A nanobody against ribosomal protein uL23

The starting design is a 118-residue nanobody (VHH), modelled against large ribosomal subunit protein uL23 from Nitrososphaeria. All structures and outcomes here are computed, and none has been confirmed by experiment. Numbering runs sequentially along each chain, without an antibody scheme.

Target: MSKETTTKAAASAAEPKKEAPKKEANATAAPTISMTAEEATSLIIAPYVTEKTFNQIEKENKLAFIVAEKASKKEIIEAIQILYEAEATEVNTTRTIRGKKAFVRFKAPEGARDLATKLGLV

Starting design: QVKLEESGGGLVQAGGSLRLSCAASGRTDSIDEMGWFRQTPGKERELVAAILLFNGYTHYADSVKGRFTISRDNAKSTVYLQMNSLKPEDTAVYYCAAYDDGDQRIYWGPGTQVTVSS

The predicted pose of the binder on its target:
Amino acid sequence: MSKETTTKAAASAAEPKKEAPKKEANATAAPTISMTAEEATSLIIAPYVTEKTFNQIEKENKLAFIVAEKASKKEIIEAIQILYEAEATEVNTTRTIRGKKAFVRFKAPEGARDLATKLGLV
Amino acid sequence: QVKLEESGGGLVQAGGSLRLSCAASGRTDSIDEMGWFRQTPGKERELVAAILLFNGYTHYADSVKGRFTISRDNAKSTVYLQMNSLKPEDTAVYYCAAYDDGDQRIYWGPGTQVTVSS
Repeated sequence: MSKETTTKAAASAAEPKKEAPKKEANATAAPTISMTAEEATSLIIAPYVTEKTFNQIEKENKLAFIVAEKASKKEIIEAIQILYEAEATEVNTTRTIRGKKAFVRFKAPEGARDLATKLGLV
Repeated sequence: QVKLEESGGGLVQAGGSLRLSCAASGRTDSIDEMGWFRQTPGKERELVAAILLFNGYTHYADSVKGRFTISRDNAKSTVYLQMNSLKPEDTAVYYCAAYDDGDQRIYWGPGTQVTVSS
């Protein structure tokens, strides 16, 4: 499971107790998946494209998204896996005027570029 | 440091129009997004409209879609909110906001009052 590299992040990701997710080991080495595709879609709202985030695709293997305000870093990682079949190694979040922005770094060497192509961002 | 300065607020009759301006100064090179919020007493600020400065992508609250238009002039580091078909419910203090990715902070203007009379 990828971890946020920032120790200042609200790492209370253990907080999703209200959902009582079924934290079962998955045979495919996916993270514990209790989230439906519909729920995952509700967490990843839109790509966030700026000159910097566009350049980060190639330079840092990252993509940025606007995510649900209440989405934890763990939930973002799970949602990305469910929606795009991509493994994230790091997620950083910050607050923008439109809401929570998440930077997602991918495990696969060109993961961000491959996903950006699929999403039509390149 | 980013400084925001709104102008264009005032009193207008229902059905009328008003144009707000917000000029950014200081360190503006890393501002990703600017927009407008509004607030009535006792309520949280609500997002009205936002624009990504890089590609001009816009976002609007449902309550203002079709009536309000946000636009930008990047050369002047300025955004505008054209407010048409104004309703008494649009009465609020309107705040300009900017997200600066350089320090990952949101900057706010002092606000401008918009009052829509019936």

The binder covers two stretches of the target, Tyr48 to Lys52 and Thr94 to Lys101. In CDR1, Asp32 rests on target Thr50, while Glu33 hydrogen-bonds to target Tyr48. In CDR2, Leu52 meets target Tyr48 and Phe54 lies across target Val49, Thr50 and Glu51. The target's Ile97 and Arg98 sit against Glu33, Ala50, His59 and framework residues Phe37 and Leu47. From CDR3, Tyr99, Gln104 and Ile106 line the second stretch, and Asp101 forms salt bridges with target Lys52 and Lys101. Each round makes replacements in the template, the best design up to that point.

Round 1 combines D32G/G35Y/Y57H, which is predicted to be a large loss for binding. In the template, binder Asp32 lies on target Thr50, Gly35 grazes target Ile97 and Tyr57 grazes target Arg98. The variant has no reliable pose. A tyrosine may not fit where glycine was, but the replacements cannot be judged separately.

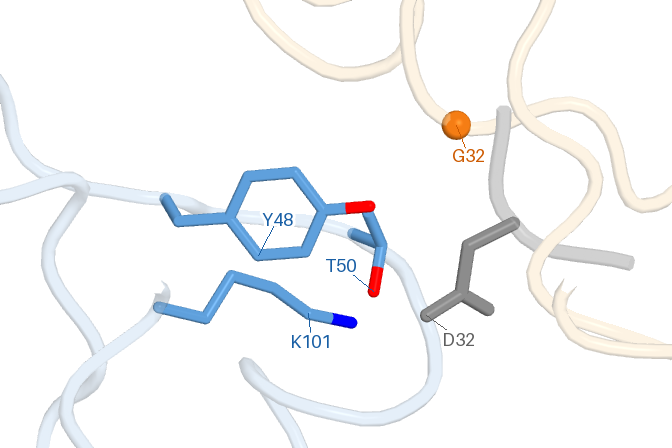
D32G near target Tyr48, Thr50 and Lys101, with the old side chain gray, the new one orange and target residues blue. The close-ups each come from a single predicted structure, whose polar contacts are dashed; some don't hold up in repeat predictions, and the text doesn't count them.

Round 2 tries Q104D in CDR3, and predicted affinity comes out even with the template. Glutamine lies against target Thr94, whereas aspartate hydrogen-bonds to it. The bond to target Tyr48 also passes from binder Glu33 to Asp32. These rearrangements bring no net benefit, and Gln104 stays.

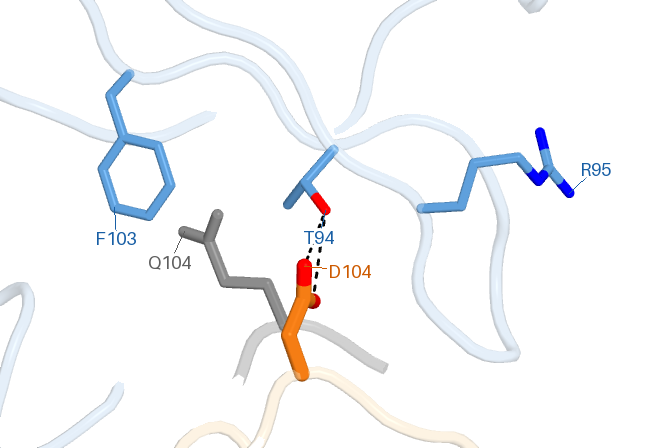
Q104D with target Thr94, Arg95 and Phe103.

Round 3 makes Y57V in CDR2, and the variant's modelled binding outperforms the template. Tyrosine only brushes target Arg98 and valine makes no lasting target contact, but binder Ala50 now packs against that arginine. Removing the ring may let Arg98 settle closer. Y57V is carried forward.

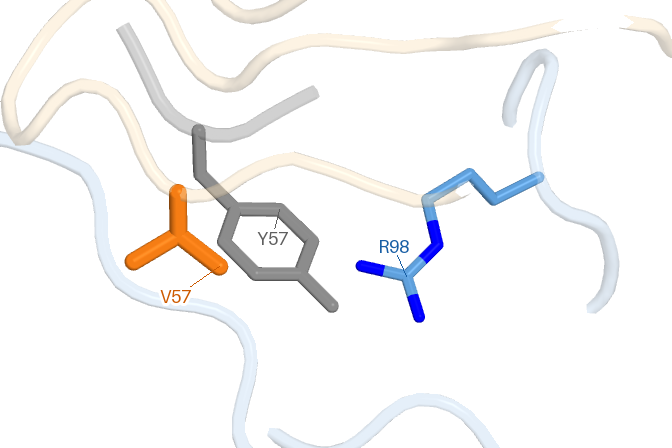
Y57V with target Arg98.

Round 4 brings N55M in CDR2, a predicted non-event for binding. Asparagine and methionine both just skim target Val49, so the more hydrophobic side chain seems to find little to bury. The template keeps Asn55.

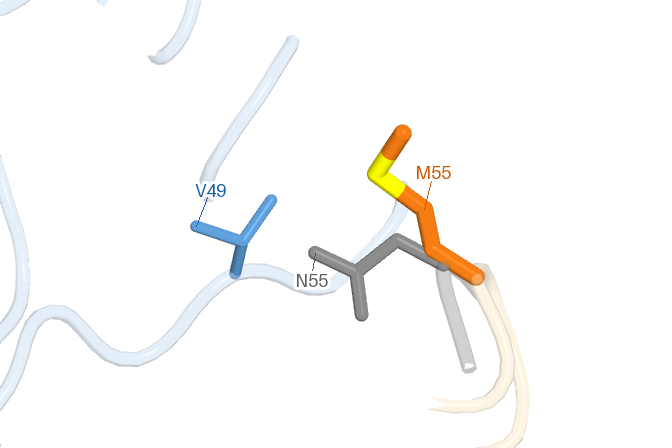
N55M with target Val49.

Round 5 tests A97M at the base of CDR3, and computed affinity comes out behind the template. Binder Ala97 scarcely reaches target Ile97, while methionine packs against it. The added hydrophobic contact does not explain the loss, though the longer side chain may crowd its neighbours. Alanine stays.

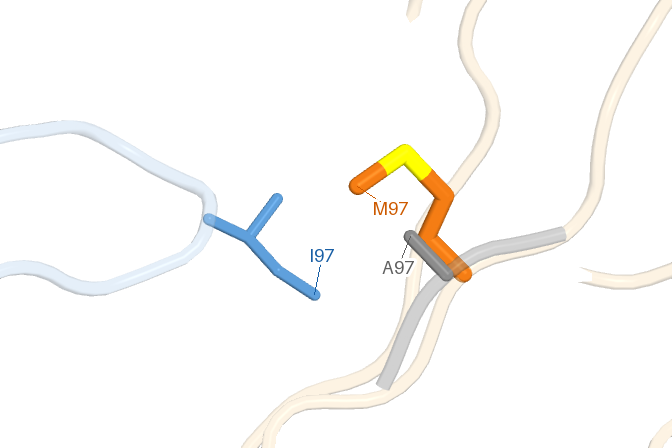
Binder A97M with target Ile97.

Round 6 introduces D101L in CDR3, whose predicted binding underperforms the template by a wide margin. Aspartate pairs with target Lys52 and Lys101, and with leucine no dependable pose emerges. Leucine is similar in size but uncharged, which suggests that these lysines need an acidic partner.

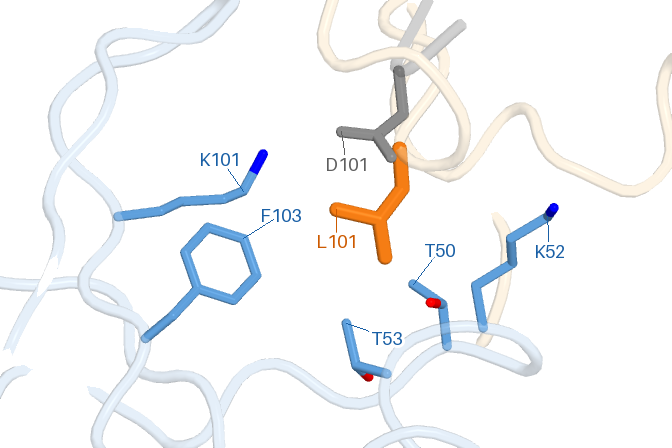
Binder D101L with target Thr50, Lys52, Thr53, Lys101 and Phe103.

Round 7 makes F54R in CDR2, a large predicted loss for binding. The phenylalanine ring covers target Val49, Thr50 and Glu51. Arginine keeps only Thr50, adding a hydrogen bond to its backbone, and binder Glu33 loses its bond to target Tyr48. A single polar contact appears to be poor compensation for a broad nonpolar face.

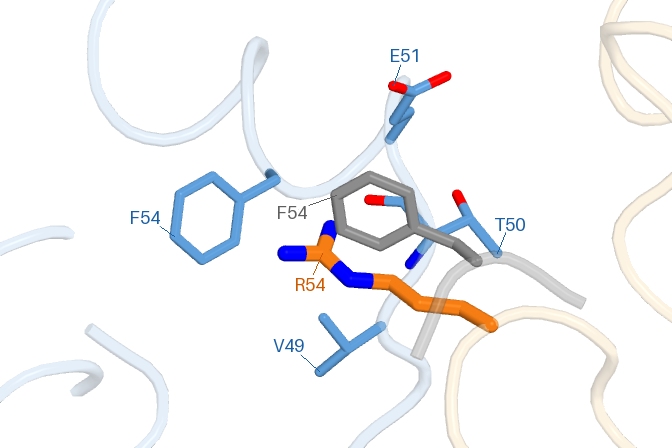
Binder F54R with target Val49, Thr50, Glu51 and Phe54.

Round 8 tries E33D in CDR1, and expected affinity comes out level. The shorter acid keeps the hydrogen bond to target Tyr48 and the contact with target Ile97, and trades packing on Arg98 for packing on Tyr48. Either carboxylate seems able to serve the tyrosine hydroxyl. Glu33 remains.

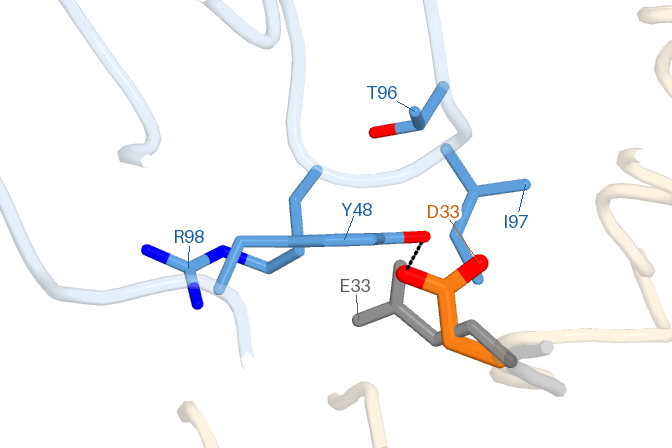
E33D with target Tyr48, Thr96, Ile97 and Arg98.

Round 9 tests D32K, and modelled binding falls far short of the template. Both side chains lie on target Thr50, so the contacts do not account for the drop. Lysine's length, or its positive charge near target Lys101, may be responsible.

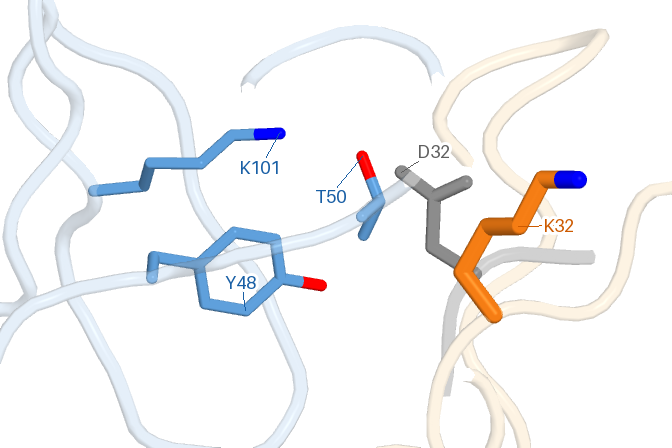
D32K with target Tyr48, Thr50 and Lys101.

Round 10 makes D101E, a predicted gain for binding. Glutamate preserves the salt bridges to target Lys52 and Lys101 and also packs against Lys52, while binder Glu33 gains packing on target Tyr48. The extra methylene probably gives the same charge a more comfortable reach. Glu101 joins Val57 in the template.

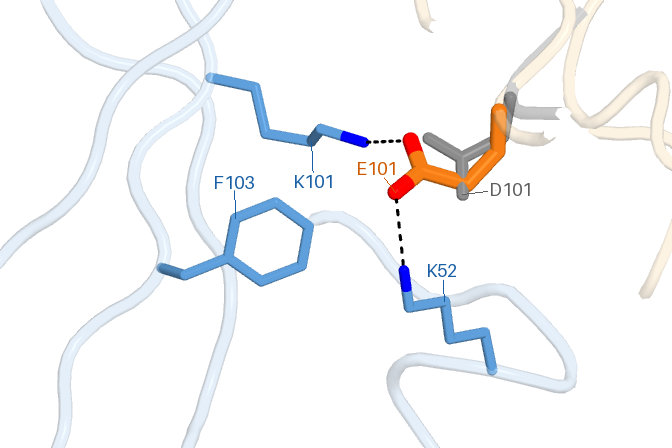
Binder D101E with target Lys52, Lys101 and Phe103.

Round 11 combines D32W/A50S/F54M, and computed affinity comes out far behind. In the template, binder Asp32 touches target Thr50, Ala50 touches target Ile97, and Phe54 spans target Val49 to Glu51 along with the target's own Phe54. The variant cannot be placed with confidence. Added bulk, a hydroxyl beside isoleucine and the missing ring are all possible causes.

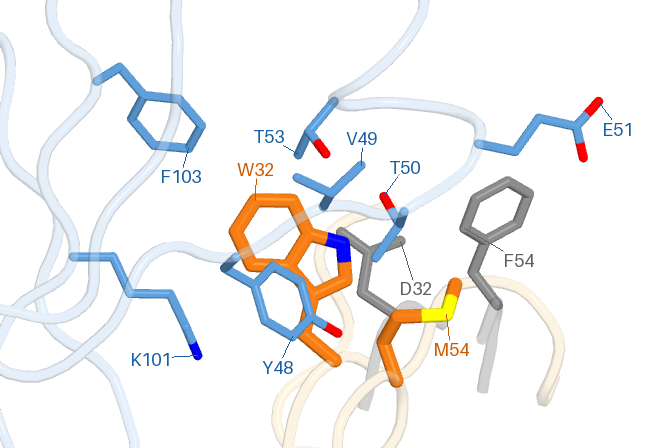
Binder D32W/F54M with target Tyr48, Val49, Thr50, Glu51, Thr53, Lys101 and Phe103.

Round 12 combines D32A/N55M/Q104D, and predicted binding surpasses the template. Ala32 keeps the contact with target Thr50. Met55 packs against target Phe54, where asparagine only skimmed Val49, and Asp104 lightly touches target Lys101 as well as Thr94. Binder Tyr99 now reaches target Tyr48. Binder Glu101 gives up its salt bridge to target Lys52 but packs on and hydrogen-bonds to Thr50.

N55M and Q104D each made little difference on earlier templates, and D32A is untested alone, so the credit belongs to the set. Dropping an acid at 32 may help binder Glu101 approach target Thr50. All three replacements are carried forward.

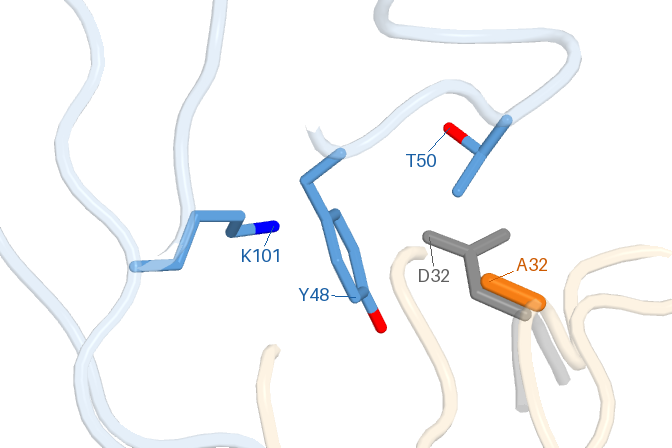
D32A with target Tyr48, Thr50 and Lys101.

Round 13 tries A32Q, a predicted loss for binding. Glutamine still rests on target Thr50, but binder Glu33 no longer packs against target Arg98. Taken with the lysine variant, this suggests that long side chains fit poorly here even without a charge. Ala32 stays.

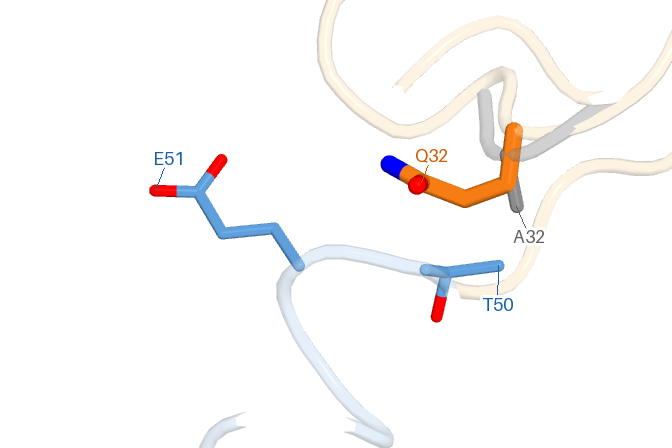
A32Q with target Thr50 and Glu51.

Round 14 makes F54W, and modelled affinity comes out about even. Tryptophan covers the same target residues as phenylalanine, namely Val49, Thr50, Glu51 and Phe54, although binder Met55 loses its contact with the last of these. Either aromatic ring appears to suit the patch, and the template is unchanged.

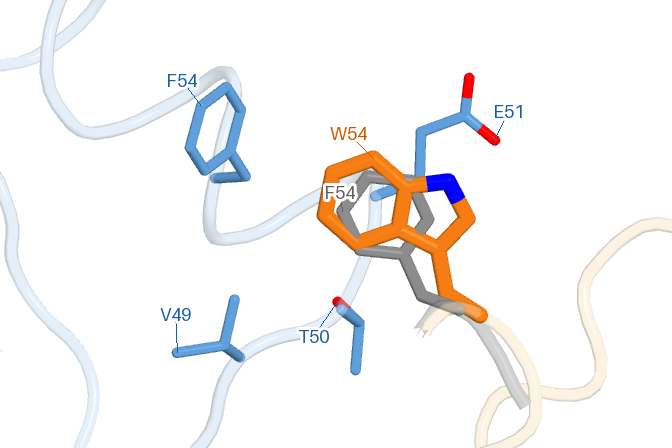
Binder F54W with target Val49, Thr50, Glu51 and Phe54.

Round 15 combines L52Y/H59W/E101W, whose predicted binding badly underperforms the template. Beforehand, binder Leu52 meets target Tyr48 and His59 meets target Arg98, while Glu101 bonds to target Thr50, the Lys52 backbone and Lys101. No trustworthy pose is found afterwards. Losing the acid echoes D101L, but the other enlarged side chains could also contribute.

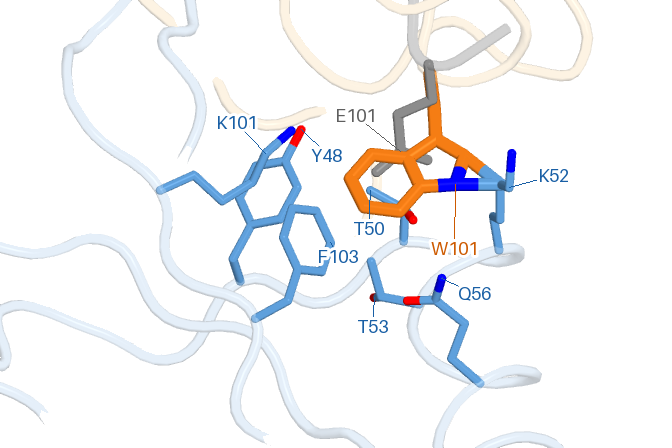
Binder E101W with target Tyr48, Thr50, Lys52, Thr53, Gln56, Lys101 and Phe103.

Round 16 tests G35P at the end of CDR1, a large predicted loss for binding. Proline packs against target Ile97, which glycine only grazes, and the pose shifts. Binder Glu33 gains a salt bridge to target Arg98 but loses packing on Tyr48 and Ile97, and binder Tyr99 also leaves Tyr48. Proline may take up needed room or distort the backbone.

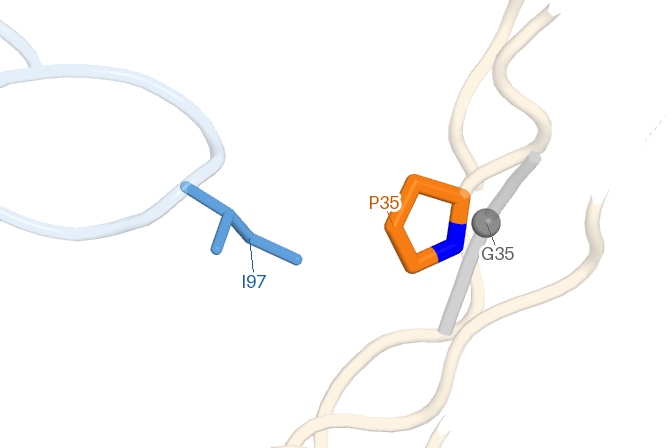
G35P with target Ile97.

Round 17 tries G35S, and computed affinity comes out far behind the template. Serine has no stable target contact where glycine grazed Ile97. Binder Glu33 again pairs with target Arg98, while binder Tyr99 loses its packing on target Tyr48 and Thr96 and its hydrogen bond to target Lys101. Even a small side chain at 35 seems to unsettle the surrounding interface.

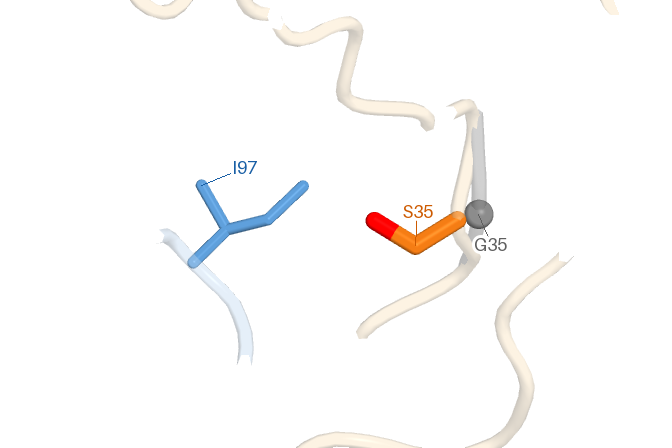
G35S with target Ile97, with the old binder laid onto the new pose.

The best design overall is the one from round 12, carrying D32A/N55M/Y57V/D101E/Q104D. It is predicted to bind far better than the starting design, and its interface is modelled with confidence.

Final design: QVKLEESGGGLVQAGGSLRLSCAASGRTDSIAEMGWFRQTPGKERELVAAILLFMGVTHYADSVKGRFTISRDNAKSTVYLQMNSLKPEDTAVYYCAAYDEGDDRIYWGPGTQVTVSS

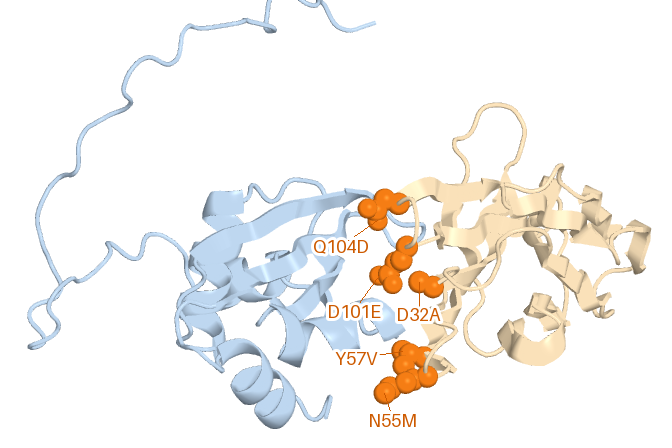
The whole final complex, with the target pale blue, the binder pale orange and side chains that differ from the start as orange spheres.

On this target, the predictions favor an acid at binder position 101, preferably glutamate, facing target Thr50, Lys52 and Lys101. They favor phenylalanine or tryptophan at 54 over target Val49 to Glu51 and Phe54, and accept either acid at 33 to hydrogen-bond with target Tyr48. Binder Leu52 and Tyr99 also pack against that tyrosine, while Phe37, Leu47, Ala50, His59 and Ile106 surround target Ile97 and Arg98, although none of these was varied alone.

Elsewhere the predictions lean toward small binder residues: glycine at 35, alanine at 97, valine over tyrosine at 57, and a short side chain at 32, where alanine does well alongside Met55 and Asp104. They argue against removing the charge at 101, putting arginine at 54, lengthening 32 or 97, and giving 35 a side chain.